Biochemist: A proline sits in one of the helices that form this site. What protein does it belong to?

Structural biologist: The target is a dinitrogenase iron-molybdenum cofactor biosynthesis protein from Bacteroidales, possibly just one domain of it. Every outcome here is a computed judgement of a predicted structure, and none is measured.

Biochemist: The target reads: MKVAITSSGKELTSLPDKRFGRCNYFVIYDTENDSVEVVDNPNRDHNEGAGPAAVQLIASKGAGKIITGHLGDKAATVAKRLGMEMTPLDDNQRSVEEVIQMIRQNN

The starting design, a 65-residue minibinder, reads: DFFAKNYPYNSDAFILYVYYIYLQTPGSSDDDDDAFFNYLARKARARGSKRLLKELKKLKKKKQQ

Computed backbone of the complex, before any changes:
């Protein structure tokens, strides 16, 4: 399964981004291959439609789960209807790589 | 879970399905609707898919009625 994590930077040492639709990057972690793809978010500067566009983007990458901070109601509803799981970010200020380590440990 | 598992994730059919789901989901402004349509139209043009663009326009027109 692929997990999409919203990230503030390109590096896995970056902190996650609290925003969903306007986050700086998406980190796509493939739990089957233990591989990572970093995806630029082309909509980070758009005020309208960014949430649903982000859902479409990460769904097109095959993500079945989203780990992020704020997710607007319409984007959340669309993601849910597509069968995606949504998990809020922890308040522990873990880096993206630490979130990935937690995913690995939980299998 | 449903139709997402029956279509390749980067297919025209999946893109149309996501747009259909979006249109059935309330709670967006006309500006949000236009922005999302324009995002999908850009994907259709980037893929060279005139058929996808035509189908997106058809769905948008039906919703406006």
């Amino acid at each position: 399964m692929k997990v999409a994590i919203t990230s503030s930077g390109k590096e896995l040492t970056s902190l996650p981004d609290k925003r969903f639709g306007r986050c700086n990057y998406f980190v796509i972690y493939d739990t089957e291959n233990d591989s990572v793809e970093v995806v630029d978010n082309p909509n980070r500067d758009h005020n309208e439609g960014a949430g649903p566009a982000a859902v479409q983007l990460i769904a097109s990458k095959g993500a079945g789960k989203i780990i992020t901070g704020h997710l607007g109601d319409k984007a959340a509803t669309v993601a849910k209807r597509l069968g995606m799981e949504m998990t809020p970010l922890d308040d522990n200020q873990r880096s993206v790589e630490e979130v990935i380590q937690m995913i690995r440990q939980n299998n | 879970d449903f139709f997402a598992k029956n279509y390749p994730y980067n297919s025209d059919a999946f893109i149309l399905y996501v747009y259909y789901i979006y249109l059935q989901t309330p709670g967006s402004s006309d500006d949000d609707d236009d922005a999302f349509f324009n995002y999908l139209a850009r994907k259709a043009r980037a893929r060279g898919s005139k058929r996808l663009l035509k189908e997106l326009k058809k769905l948008k027109k039906k919703k406006q009625q």

How do they meet?

Structural biologist: The binder's second and third helices, with nearby loops, cover target residues including Pro52, Gln56, Lys74, Val78 and Leu82. Each variant is compared with its parent, the best design so far.

Biochemist: Take F14Y. In the binder's second helix, Phe14 rests on the target's Ala59 and Leu82.

Structural biologist: The predicted effect is positive, and this becomes the parent. Tyr14 only grazes those residues, while the binder's Gln24 gains a backbone hydrogen bond to target Arg81. The benefit may come from a small shift in how the helix sits.

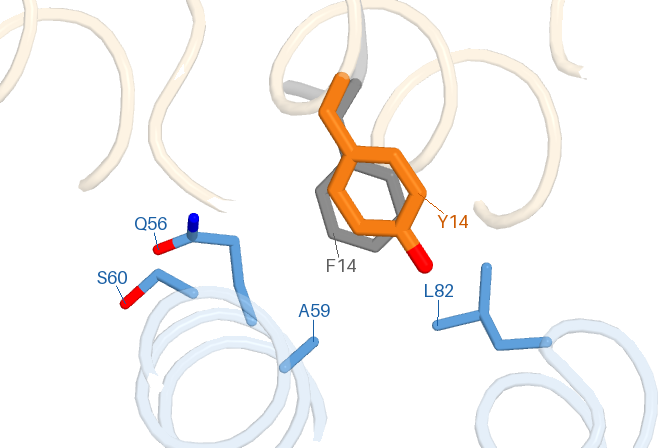
F14Y beside target Gln56, Ala59, Ser60 and Leu82, with the old side chain gray, the new one orange and target residues blue. The close-ups each come from a single predicted structure, whose polar contacts are dashed; a bond that most other predictions lack is treated as absent in the text.

Biochemist: What about F36V, in the third helix? Phe36 lies against target Pro52, Ala53 and Gln56.

Structural biologist: It ranks far worse, with no reliable placement of the binder. Valine probably leaves a hollow that nothing else in this parent fills.

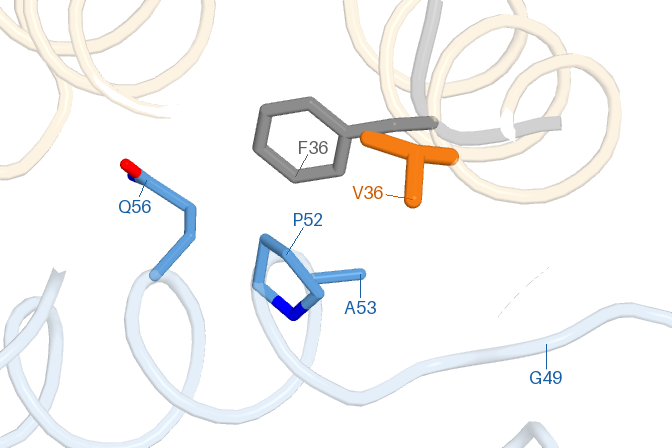
F36V with target Gly49, Pro52, Ala53 and Gln56.

Biochemist: Now I15V+Y17I+Y39V. Ile15 brushes target Gln56 and Tyr17 leans on Leu82. Tyr39 covers target Asn43, Ala53 and Gln56, hydrogen-bonding to Gln56 and the Ala53 backbone.

Structural biologist: That ranks worse. Val15 still brushes Gln56, but Ile17 has no consistent contact with the target and Val39 reaches only Ala53. Losing the tyrosines' reach is a plausible cause, though I can't divide the cost among the mutations.

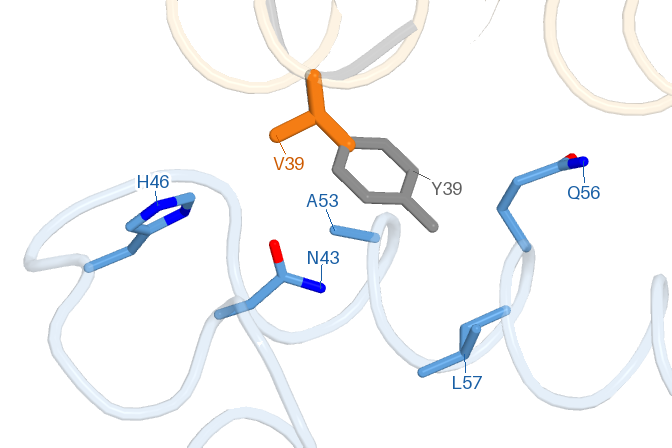
Y39V with target Asn43, His46, Ala53, Gln56 and Leu57.

Biochemist: A35R puts a positive charge where the binder's Ala35 touches target Glu48.

Structural biologist: The ranking hardly moves, so the parent stays. Arg35 lies against Glu48 without forming a salt bridge. The binder's Asp32 loses its hydrogen bond to the target's Gly49 backbone and replaces Asp31 as the acid near Glu48, so the repulsion seems merely to relocate.

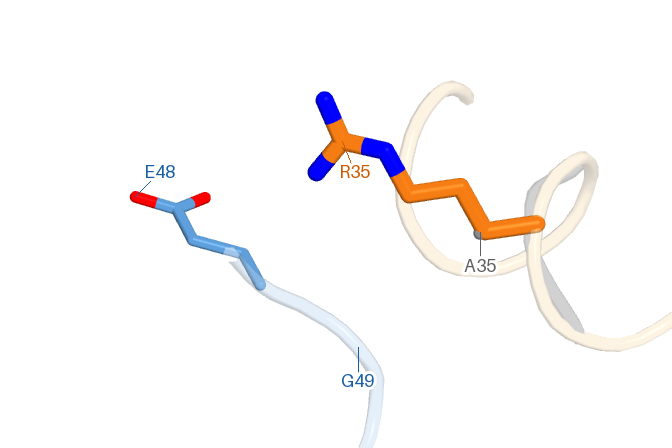
A35R with target Glu48 and Gly49.

Biochemist: And D31N+Y39F+L40E? Asp31 is near the like-charged target Glu48, Tyr39 bonds to Ala53 and Gln56, and Leu40 rests on Gln56.

Structural biologist: The predicted effect is strongly negative, and the binder's position becomes uncertain. Phenylalanine lacks the tyrosine hydroxyl, and glutamate puts charge in place of a hydrophobic contact. Either could outweigh any relief from neutralizing Asp31.

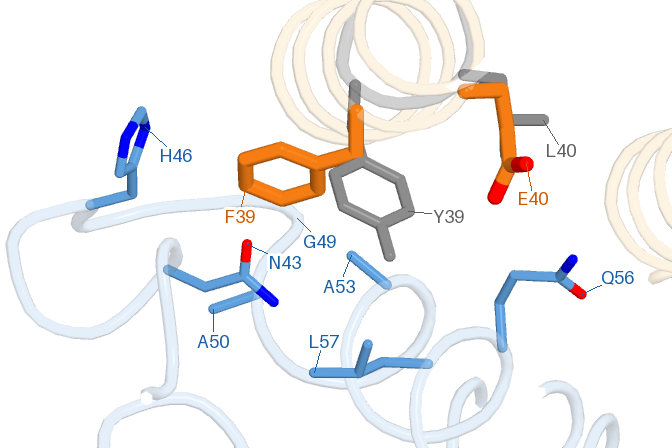
Y39F and L40E with target Asn43, His46, Gly49, Ala50, Ala53, Gln56 and Leu57.

Biochemist: Y9E changes a binder loop, where Tyr9 lies over target Ser60 and Gly62.

Structural biologist: This variant ranks worse. Glu9 touches the same residues, but the bond from binder Gln24 to target Arg81 disappears. A carboxylate may be poorly suited to lying against this uncharged patch.

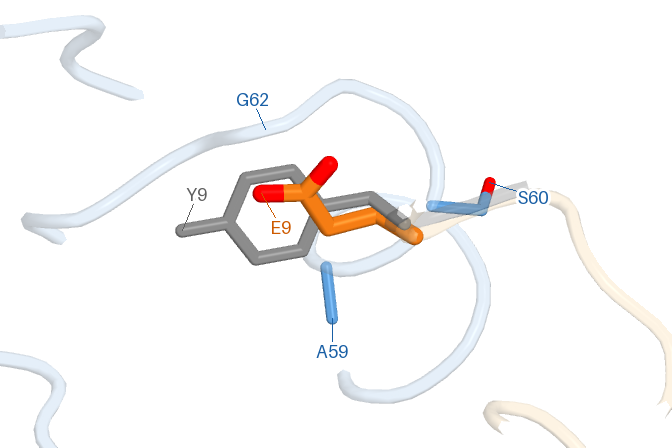
Y9E with target Ala59, Ser60 and Gly62.

Biochemist: How does I21V+F36L+L40G fare? Ile21 meets target Val78 and Arg81, Phe36 covers Pro52, Ala53 and Gln56, and Leu40 also meets Gln56.

Structural biologist: It ranks far worse and yields no trustworthy pose. All three side chains shrink, and glycine tends to destabilize helices, so both packing and fold may suffer. No one mutation can be singled out.

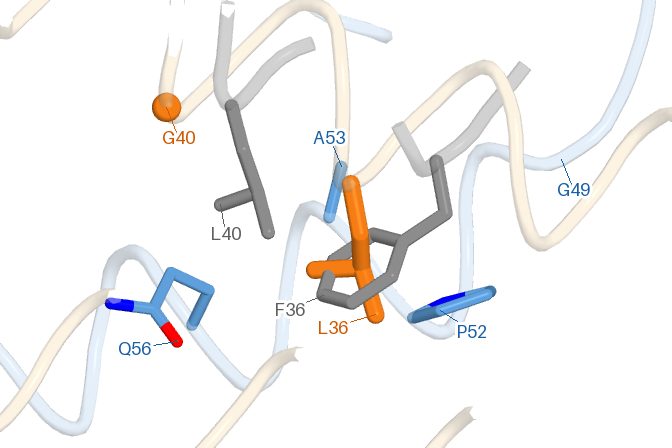
F36L and L40G with target Gly49, Pro52, Ala53 and Gln56.

Biochemist: Consider S28N, in the loop between those helices. The binder's Ser28 touches target Lys74 and hydrogen-bonds to it.

Structural biologist: The predicted effect is large and negative. Asn28 keeps the touch but loses the bond, and binder Thr25 loses both its contact with target Val78 and its bond to Arg81. I infer that the small serine lets this loop seat closely, and the bulkier amide displaces it.

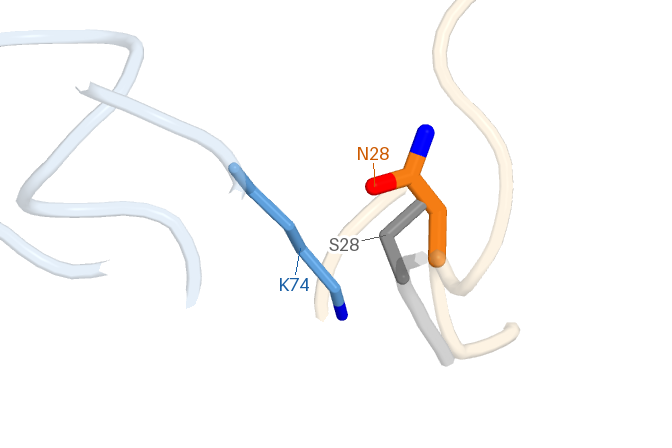
S28N with target Lys74.

Biochemist: Y22F removes just a hydroxyl. Tyr22 fits against target Pro52 and Lys74, with a backbone hydrogen bond to the lysine.

Structural biologist: It ranks worse. Phe22 keeps all of that, and the binder's Asp33 even gains a salt bridge to Lys74. The hydroxyl seems to matter, but the contacts don't show why.

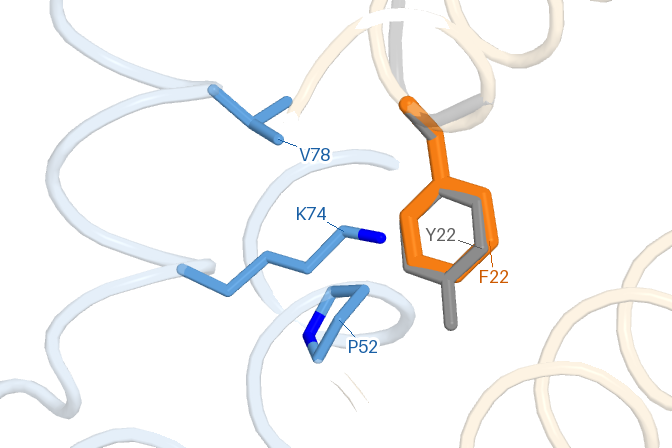
Y22F with target Pro52, Lys74 and Val78.

Biochemist: And Y22A, which removes the whole ring from between target Pro52 and Lys74?

Structural biologist: Here the predicted effect is strongly negative. The backbone bond survives and the Asp33 salt bridge appears again, but the packing is gone, and binder Gln24 and Thr25 lose their bonds to target Arg81. The ring probably braces this whole stretch.

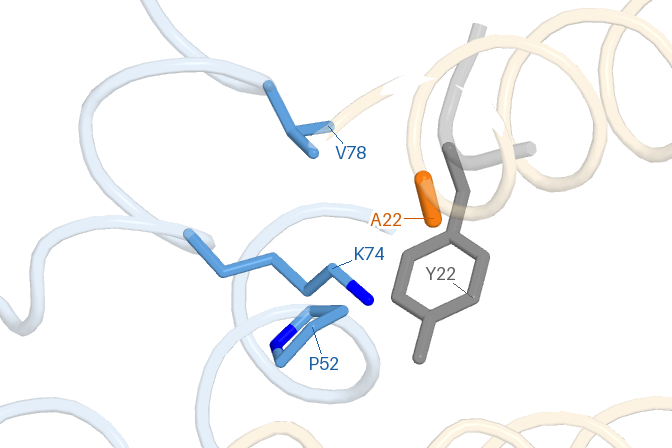
Y22A with target Pro52, Lys74 and Val78.

Biochemist: Next is V18Q+T25D+A35T. Val18 contacts target Gln56 and Leu82, and Ala35 contacts Glu48. Thr25 nestles against target Lys74, Thr77 and Val78, bonding to Arg81 and, through the backbone, to Lys74.

Structural biologist: The variant ranks far worse, with no dependable docked arrangement. Glutamine brings a polar group to a hydrophobic contact, and aspartate lacks threonine's methyl and hydroxyl. Both are suspects, but the three mutations aren't separated.

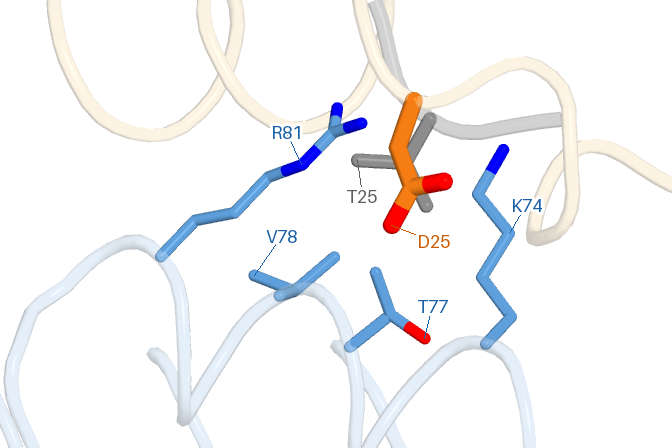
T25D, with the variant laid onto the parent's pose, beside target Lys74, Thr77, Val78 and Arg81.

Biochemist: D32E lengthens an acid. The binder's Asp32 hydrogen-bonds to the backbone of target Gly49.

Structural biologist: The predicted effect is positive, so Glu32 joins Tyr14 in the parent. It gives up that bond and only skims Glu48 and Gly49, while binder Asp31 now packs against Glu48 without the close charge clash. Removing aspartate may let this end of the helix settle more comfortably.

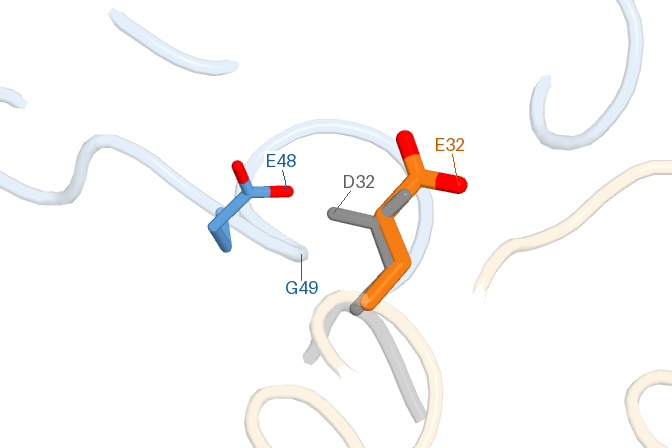
D32E with target Glu48 and Gly49.

Biochemist: What does F36L do alone? Phe36 still covers target Pro52, Ala53 and Gln56.

Structural biologist: It ranks far worse. Leu36 holds Pro52 and Ala53 but misses Gln56, and binder Tyr39 loses its hydrogen bonds. With the neighbouring side chains as they are, leucine appears too small to fill the space and support Tyr39.

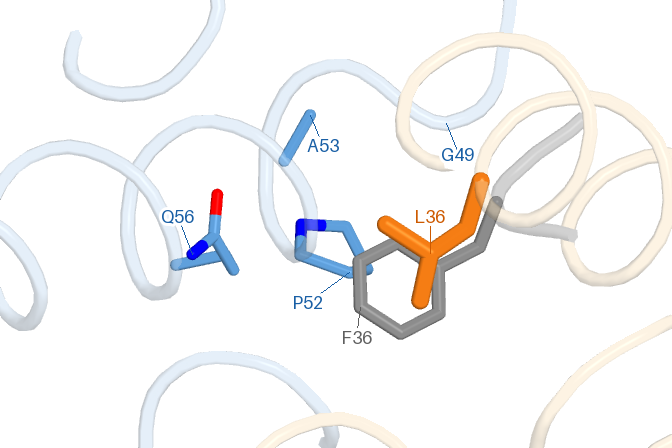
F36L with target Gly49, Pro52, Ala53 and Gln56.

Biochemist: Take Y9K+P26L+Y39Q. Tyr9 lies on target Ser60 and Gly62, Pro26 grazes Lys74, and Tyr39 spans Asn43, Ala53 and Gln56.

Structural biologist: The predicted effect is sharply negative. Lys9 and Leu26 make only glancing contacts. Gln39 touches Ala53 and bonds to target Asn43 and His46 but leaves Gln56, and the backbone bonds from binder Tyr22 and Gln24 vanish. New hydrogen bonds apparently don't compensate for the combined losses.

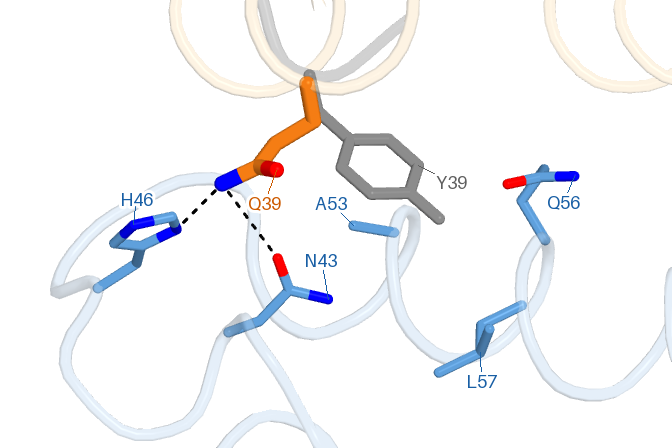
Y39Q with target Asn43, His46, Ala53, Gln56 and Leu57.

Biochemist: What of P26Y+D31G+Y39V? Pro26 is at the fringe of target Lys74, Asp31 rests on Glu48, and Tyr39 has its bonds to Ala53 and Gln56.

Structural biologist: This ranks far worse. Tyr26 does lie against Lys74, but Gly31 scarcely reaches Glu48 and Val39 keeps only Ala53. Binder Tyr22 and Thr25 lose their backbone bonds to Lys74. A reshaped loop and the missing ring at 39 could both contribute.

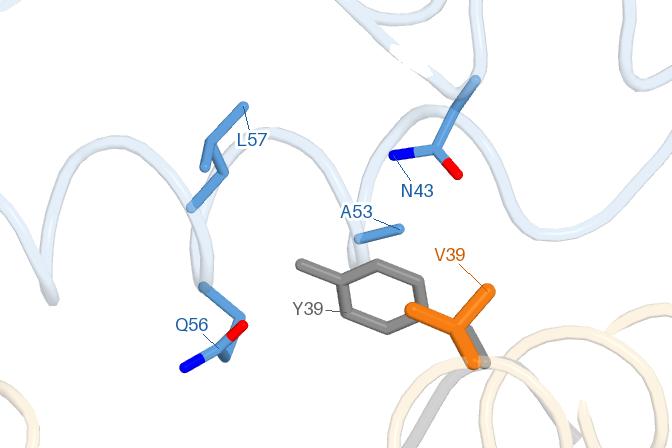
Y39V with target Asn43, Ala53, Gln56 and Leu57.

Biochemist: Y9P returns to the binder tyrosine that sits over target Ser60 and Gly62.

Structural biologist: The predicted effect is neutral, and Tyr9 stays. Proline covers the same residues, so an aromatic ring looks unnecessary here. Given the glutamate result, an uncharged surface may be what counts.

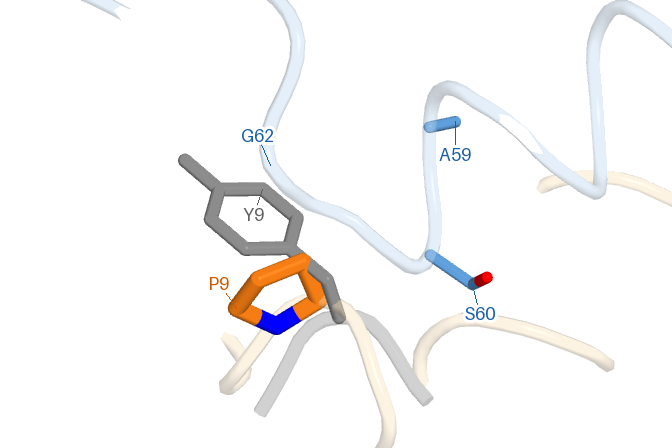
Y9P with target Ala59, Ser60 and Gly62.

Biochemist: How about Y17I+Q24E+G27M? Tyr17 leans on target Leu82, Gln24 has its backbone bond to Arg81, and Gly27 just reaches Lys74.

Structural biologist: It ranks worse. Ile17 again loses steady contact, Glu24 only brushes Arg81 despite its opposite charge, and Met27 stays marginal. Binder Thr25 also slips off target Val78. The variant seems to surrender contacts without replacing them, though each mutation's share is unknown.

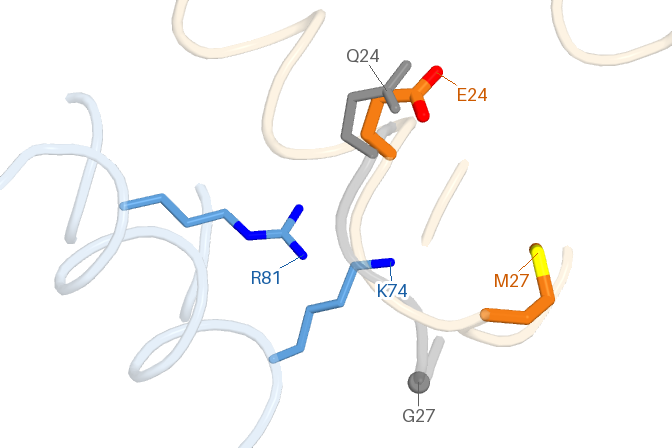
G27M and Q24E with target Lys74 and Arg81.

Biochemist: E32A trims the binder glutamate that skims target Glu48 and Gly49.

Structural biologist: It ranks about level with the parent, which keeps Glu32. Alanine makes the same faint contacts. That suggests the earlier gain comes more from losing aspartate than from glutamate's charge; both replacements also suit a helix better.

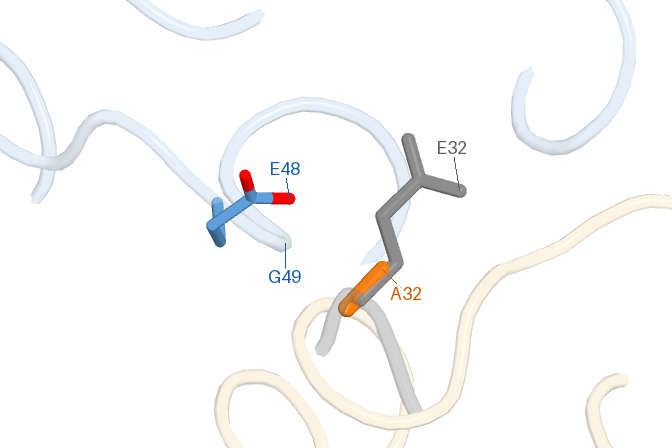
E32A with target Glu48 and Gly49.

Biochemist: Then N10D+V18F+F36V. Asn10 grazes target Ser60, Val18 contacts Gln56 and Leu82, and Phe36 covers Pro52, Ala53 and Gln56.

Structural biologist: The predicted effect is positive, and all three mutations are kept. Phe18 reaches target Pro52, Val55, Gln56 and Val78, Val36 sits on Gly49 and Pro52, and Asp10 remains peripheral. Since F36V alone is so costly in an earlier parent, I infer that the ring at 18 fills the space from the other helix. Neither V18F nor N10D is tested alone, though.

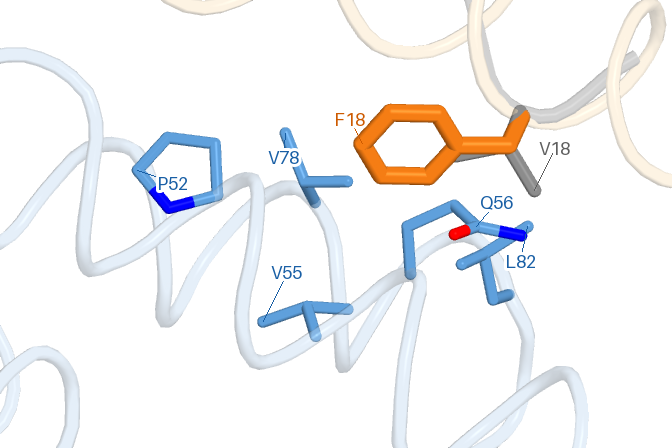
V18F with target Pro52, Val55, Gln56, Val78 and Leu82.

Biochemist: Which design is best overall?

Structural biologist: That one, carrying N10D+F14Y+V18F+D32E+F36V. It ranks far better than the start, and its interface is predicted with confidence. Its sequence is: DFFAKNYPYDSDAYILYFYYIYLQTPGSSDDEDDAVFNYLARKARARGSKRLLKELKKLKKKKQQ

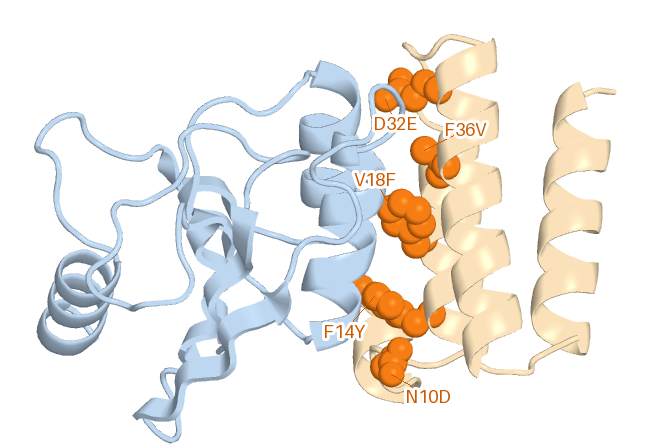
The whole final complex, with the target pale blue, the binder pale orange and side chains that differ from the start as orange spheres.

Biochemist: So what does this target want from a binder?

Structural biologist: The predictions favor an aromatic ring against target Pro52 and Gln56, supplied by binder Phe36 or by Phe18 paired with Val36. They favor tyrosine at binder position 22, between Pro52 and Lys74, and a small hydroxyl side chain at 28 to bond with Lys74. Binder Thr25 at target Arg81, Tyr39 across Ala53 and Gln56, and the packing of Tyr17, Ile21 and Leu40 also look worth keeping, though these are only changed alongside other mutations.

The edges are more forgiving: binder position 9 takes tyrosine or proline, 32 takes glutamate or alanine, and 35 takes alanine or arginine. The predictions argue against glutamate at 9, aspartate at 32, asparagine at 28, and shrinking a central ring without supplying bulk nearby.